# Fitting a helical minibinder to a loop and an acidic strand

How does a bundle of helices grip a surface made largely of carboxylates, small polar side chains and exposed backbone? Water already serves these groups well, so a binder has to offer well-placed charges and hydrogen bonds while covering what nonpolar surface it can find. That is the problem posed by this site on a DUF1488 domain-containing protein from Alcaligenaceae.

Target sequence: MGEFAKITQAKYQDGYIRFNWKNKSENRVFEISSEALTETLGAQGSTASELLDAFERGREQITRAVEQSLNTPTDGVTELGSGDFVQN

Starting minibinder, 90 residues: HLLSPEERELARREYVRRIRRRAQRLFKELFLQVDNAPAPPEEVEAMQERIRELYRRTIEALSALDFEAAGEAVEEVIEEFLRFMERVSQ

All structures and outcomes here are computed predictions, not measurements.

At the start, the binder's first helix lays R17, R21 and Q24 against the target's strands, around Y16, E31 and E79, while binder K28 pairs with target D84. Binder F31 and the second helix meet the target loop running from N71 to D75. Each candidate is made from the best design so far, called the parent.

## The proline loop and the neighboring strands

The first candidate combines F31W and R52N, and computed binding goes up. Binder F31 rests against target N71, T72 and P73. Tryptophan keeps that packing and, having a ring NH to donate, adds a hydrogen bond to the N71 backbone. Position 52 gives up its own bond to that backbone and settles against P73. Elsewhere, binder R21 gains a salt bridge to target E31, F27 meets P73, and L32 leaves T72. Either change could be responsible, and both carry forward.

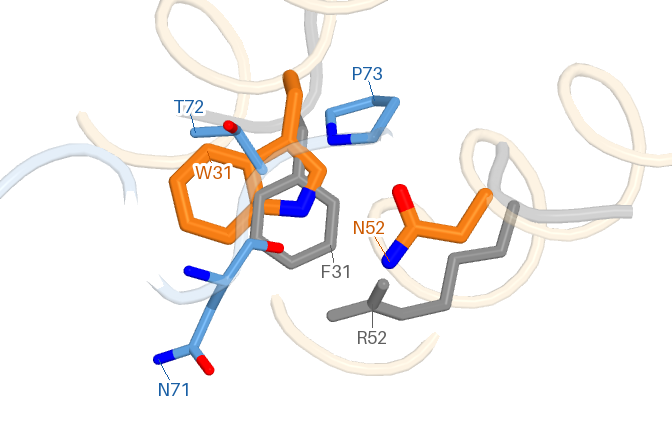
F31W and R52N beside target N71, T72 and P73, with old side chains in gray, new ones in orange and target residues in blue. Throughout, dashed lines are the polar contacts of just the one model drawn; the description keeps to bonds found in a majority of the models.

With R21A and F27A, computed binding goes down sharply. In the parent, R21 lies against target Y16, hydrogen-bonds to it and forms salt bridges with E31 and E79, while F27 covers target P73. Alanine has neither the charge nor the reach for these jobs, and the binder can no longer be placed reliably. The parent stays.

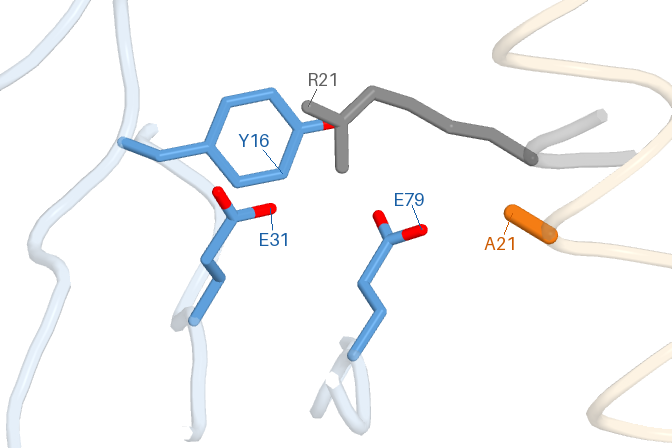
R21A with target Y16, E31 and E79.

R21Q, I51R and I59L together send computed binding far down, leaving no dependable pose. Glutamine can hydrogen-bond but cannot replace arginine's salt bridges, a plausible cause. However, binder I51 grazes target P73 and I59 leans on D75, so those changes may contribute. None is kept.

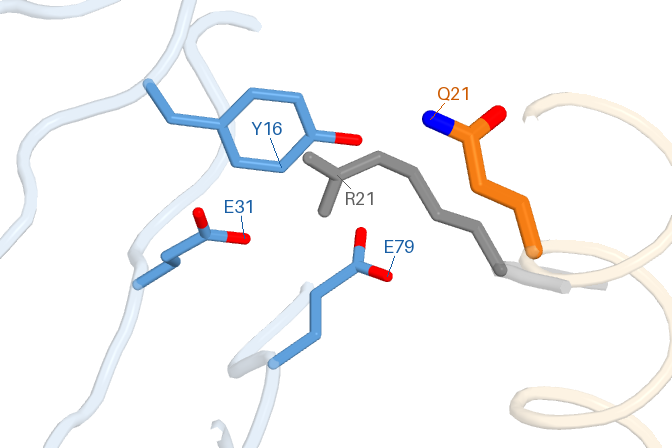
R21Q laid onto the parent's pose, near target Y16, E31 and E79.

The next candidate carries W31F, N52R and G71A, and its computed binding goes down. The hydrogen bond to the target's N71 backbone passes from position 31 back to R52, and binder R21 loses its salt bridge with target E79. Binder position 71 has no lasting contact either way. This supports the W31 and N52 pairing, which stays, without separating its members.

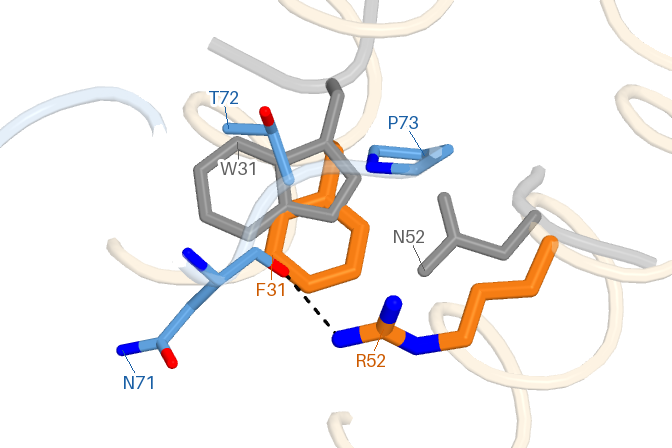
W31F and N52R against target N71, T72 and P73.

## The polar middle of the first helix

Q24E, on its own, brings computed binding steeply down. Binder Q24 hydrogen-bonds to the backbone of target V77 and E79, whereas the glutamate version finds no convincing placement. The two side chains are nearly the same shape, but glutamate lacks the amide's hydrogen-bond donor and brings a negative charge into an acidic neighborhood. Either difference could explain the loss, and Q24 remains.

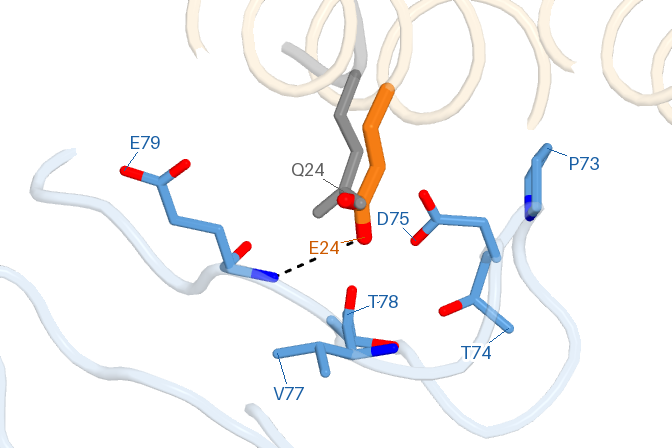
Q24E among target P73, T74, D75, V77, T78 and E79.

Pairing R25K with K28H also takes computed binding a long way down. In the parent, R25 forms a salt bridge with target E79, and K28 lies along target T72, hydrogen-bonds to S69 and pairs with D84. The candidate has no trustworthy pose and is dropped. Histidine, shorter than lysine and mostly neutral, is the likelier culprit, since R25K preserves the charge, but the two are not tested apart.

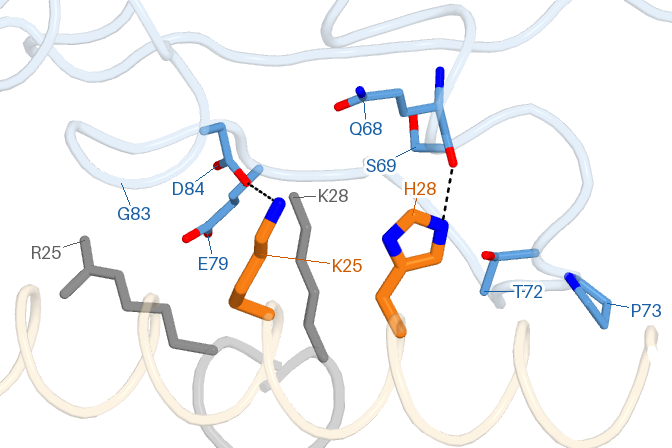
K28H and R25K with nearby target residues, including S69, T72, E79 and D84.

## The rim and the outer faces

Computed binding goes up with S63R, A73V and E79G, all three of which enter the parent. Where binder S63 has no regular partner, arginine reaches target D75 to form a salt bridge. Binder positions 73 and 79 lie on the third helix and do not steadily touch the target. The new charge pair is the visible explanation, though effects on the bundle itself could matter too.

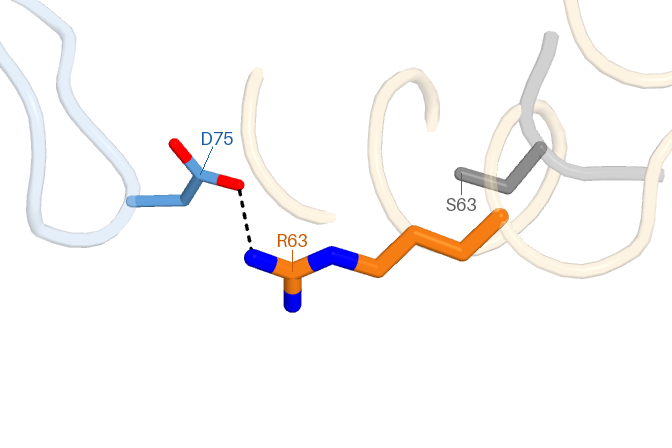
S63R beside target D75.

Y15R, N36G and T58V leave computed binding essentially level. None of these binder positions engages the target consistently, before or after, and the changes are not adopted. The salt bridge from binder R63 to target D75 disappears at no evident cost, a reason not to credit it too heavily.

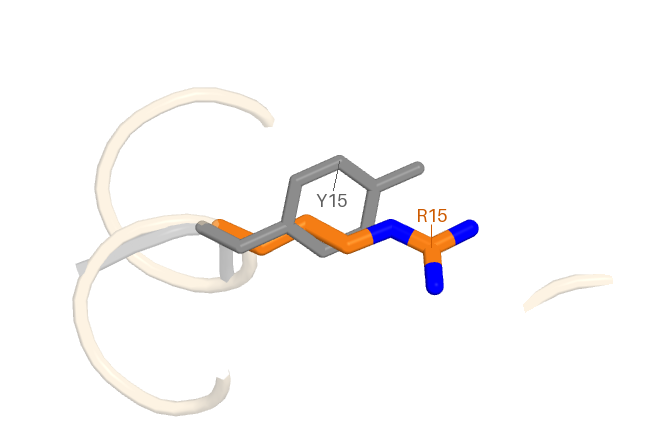
Y15R with the parent laid onto the new pose and no target residue close enough to draw.

When R22E and F81Y are made together, computed binding goes down and the parent is retained. Position 22 on the binder's first helix and position 81 on its third lack stable target contacts in both designs, so the contacts do not explain this result.

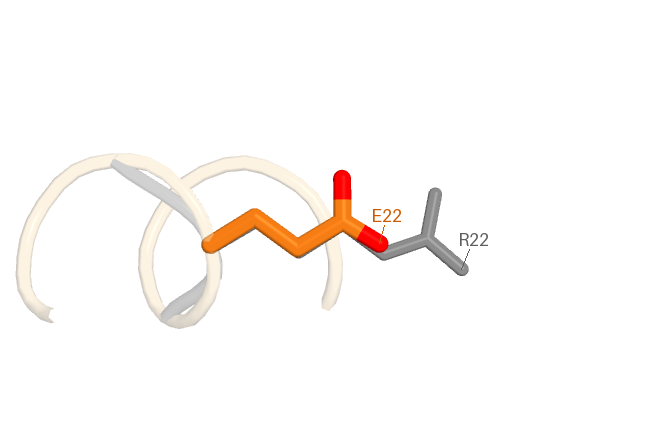
R22E with the parent laid onto the new pose and no target residue within drawing range.

## Around the loop and within the bundle

A candidate with R20M, K28D and N52R sees computed binding go down heavily, and is discarded. In the parent, R20 has no steady partner, K28 pairs with target D84, and N52 now bonds to the N71 backbone as well as touching P73. No reliable pose emerges after the changes. Putting aspartate opposite D84 would turn attraction into repulsion, although the other changes may share the blame.

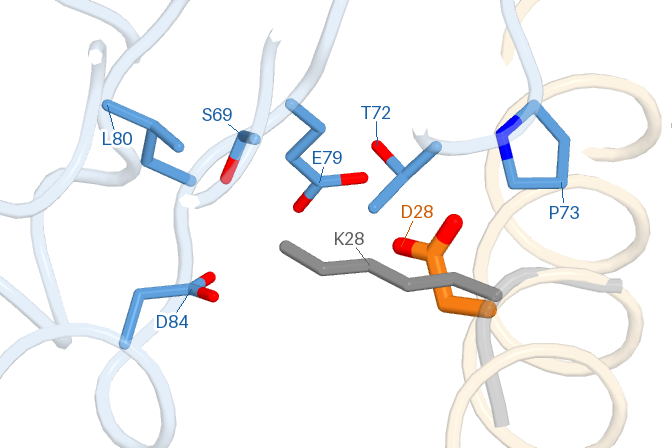
K28D laid onto the parent's pose, with target residues including S69, T72 and D84.

W31Y plus V77A drives computed binding far down as well. Binder W31 spans target N71, T72 and P73 and bonds to the loop's backbone, while the tyrosine candidate cannot be docked with confidence. Tyrosine's smaller ring and differently placed donor may be unable to do both jobs. Binder V77 has no regular target contact, but an indirect effect is possible. Neither change survives.

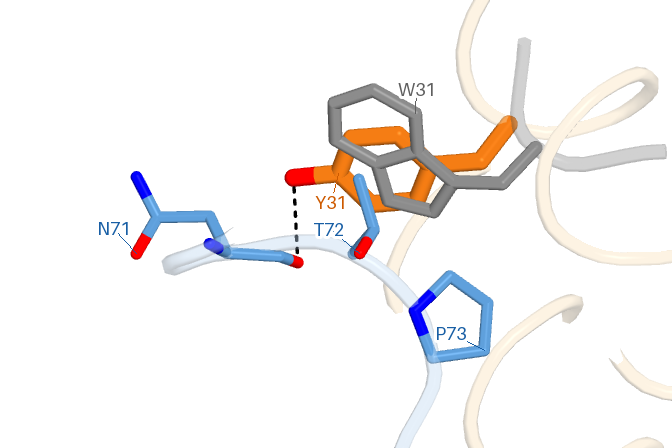
W31Y next to target N71, T72 and P73.

After I19L, E45A and V77G, one on each binder helix, computed binding goes up, making this the new parent. None of the three holds a contact with the target, but binder Y55 gains a hydrogen bond to target D75, perhaps through a small shift in the bundle. Tolerance of glycine at binder position 77 also points toward W31Y as the previous candidate's problem.

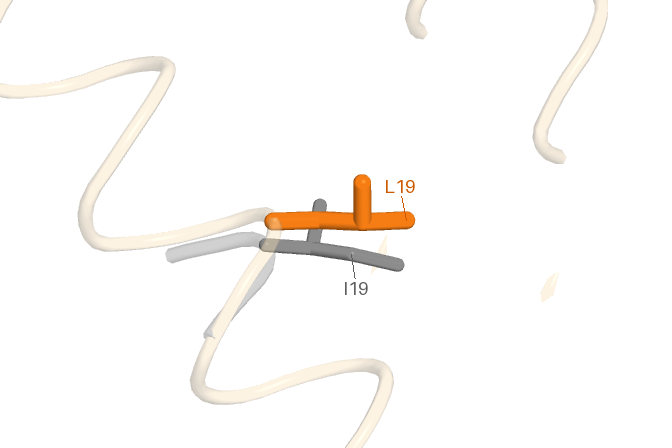
I19L, with no target residue near enough to show.

## The second helix at the proline loop

N52R now comes alone, and computed binding goes down. Asparagine touches target P73 and hydrogen-bonds to the N71 backbone. Arginine does both and also bonds to the T72 backbone, so added contacts need not improve a prediction. The cost of ordering a long, charged side chain and stripping water from it may outweigh the gain.

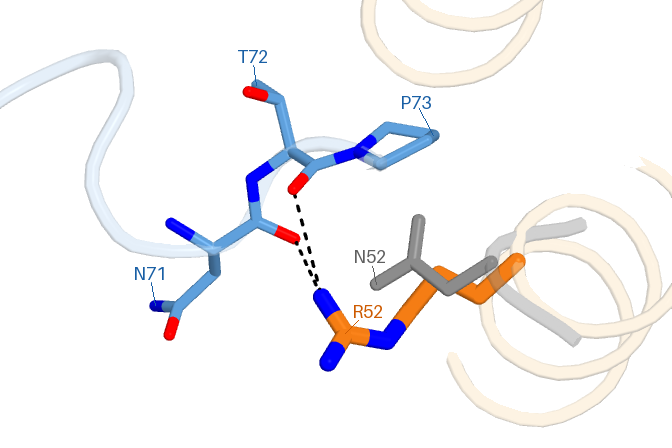
N52R with target N71, T72 and P73.

From the same parent, N52K likewise moves computed binding down. Lysine still lies on target P73 but loses the backbone bond to N71. That loss cannot explain arginine's result, so the shared inference is that a compact, neutral amide suits this spot better than a long cation. N52 stays.

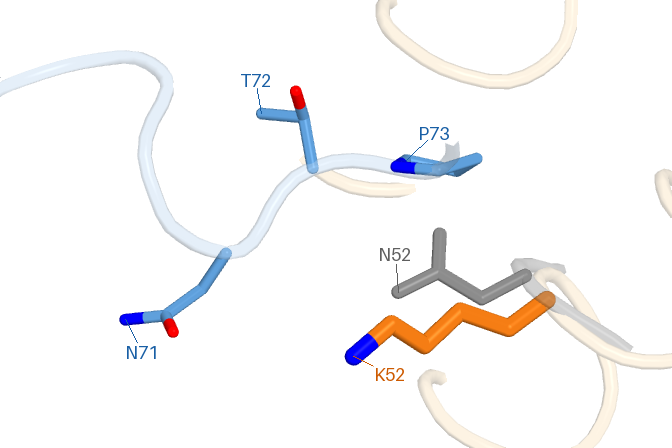
N52K with target N71, T72 and P73.

## The charged face of the strands

R17E reverses a charge on the first helix, and computed binding goes up. In this parent, R17 no longer has a steady contact. Glutamate forms a salt bridge with target R18, a positive residue on an otherwise acidic site. It also sits near the like charge of target E31, but the attraction apparently prevails, and the change is carried forward.

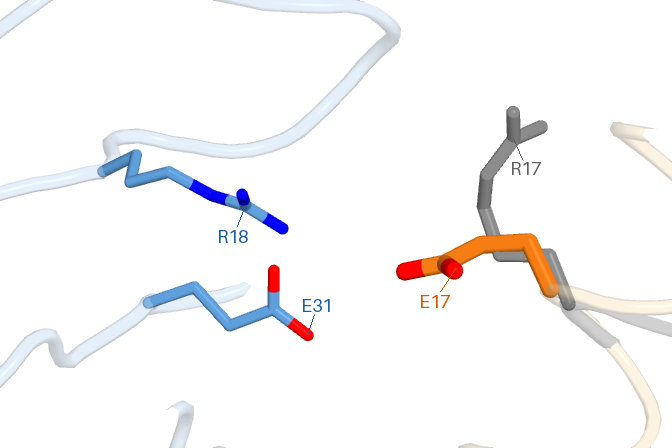
R17E near target R18 and E31.

With R21Y, computed binding goes down by a wide margin. Despite lying close to target R18, binder R21 pairs with E31 and both rests on and hydrogen-bonds to Y16. Tyrosine trades all this for packing against target E79, and binder R25 loses its salt bridge there. This single change is the clearest evidence for keeping R21, and it agrees with the alanine and glutamine candidates.

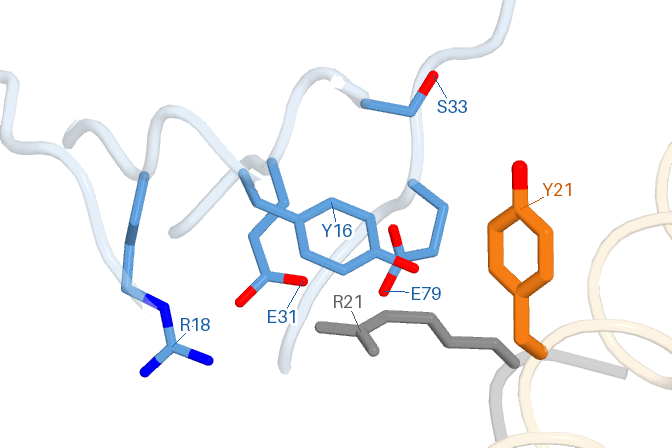
R21Y among target Y16, R18, E31, S33 and E79.

Combining R25M and I59Y takes computed binding up, and both are kept. Methionine lies against target E79 in place of a salt bridge, while binder R20 and R21 take over pairing with that carboxylate. R21 is also no longer close to target R18. On the second helix, tyrosine rests on target D75 as isoleucine does, and binder R63 loses its bridge to it. The gain may come from better-arranged charges, the broader ring, or both.

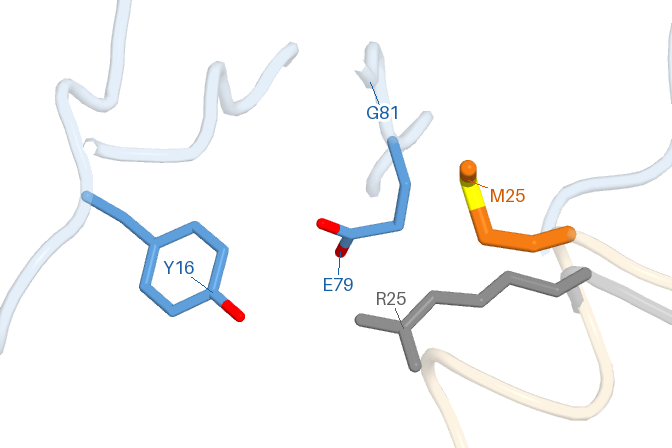
R25M with target Y16, E79 and G81.

## The whole interface

That candidate is the best overall, with computed binding far above the starting design's. It carries R17E, I19L, R25M, F31W, E45A, R52N, I59Y, S63R, A73V, V77G and E79G, and its interface is predicted with confidence.

Final sequence: HLLSPEERELARREYVERLRRRAQMLFKELWLQVDNAPAPPEEVAAMQERINELYRRTYEALRALDFEAAGEVVEEGIGEFLRFMERVSQ

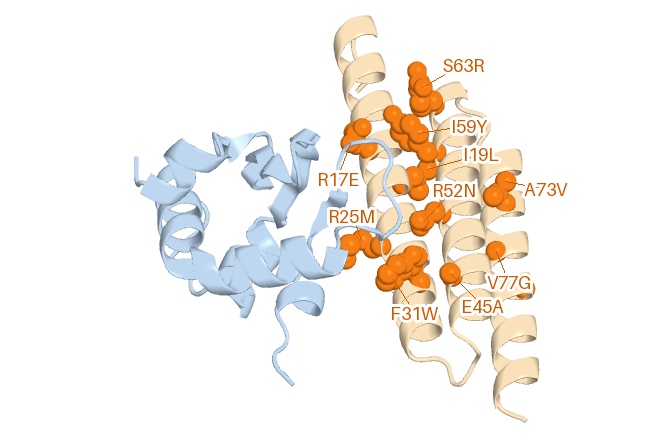
The final complex, with the target in pale blue, the binder in pale orange and side chains that differ from the start as orange spheres.

Along the first helix, the predictions favor positive side chains on either side of a neutral amide. Binder R20 and R21 pair with target E31 and E79, with R20 also reaching D75 and R21 lying on Y16. Binder Q24 bonds to the backbone of target V77 and E79, and K28 pairs with target D84. Positive charge is not needed everywhere: glutamate is preferred to arginine at binder position 17, and methionine is accepted at 25.

At the target's loop, the predictions favor aromatic cover with well-placed hydrogen bonds. Binder F27, W31, N52 and Y55 gather around target P73, W31 and N52 bond to the N71 backbone, and Y55 and Y59 meet D75.

The clearest things to avoid in the binder, each tested alone, are glutamate at 24, tyrosine at 21, and arginine or lysine at 52. Replacing K28, shrinking F27 or W31, or putting other neutral residues at 21 also accompanies weaker computed binding, though that evidence comes from combined changes.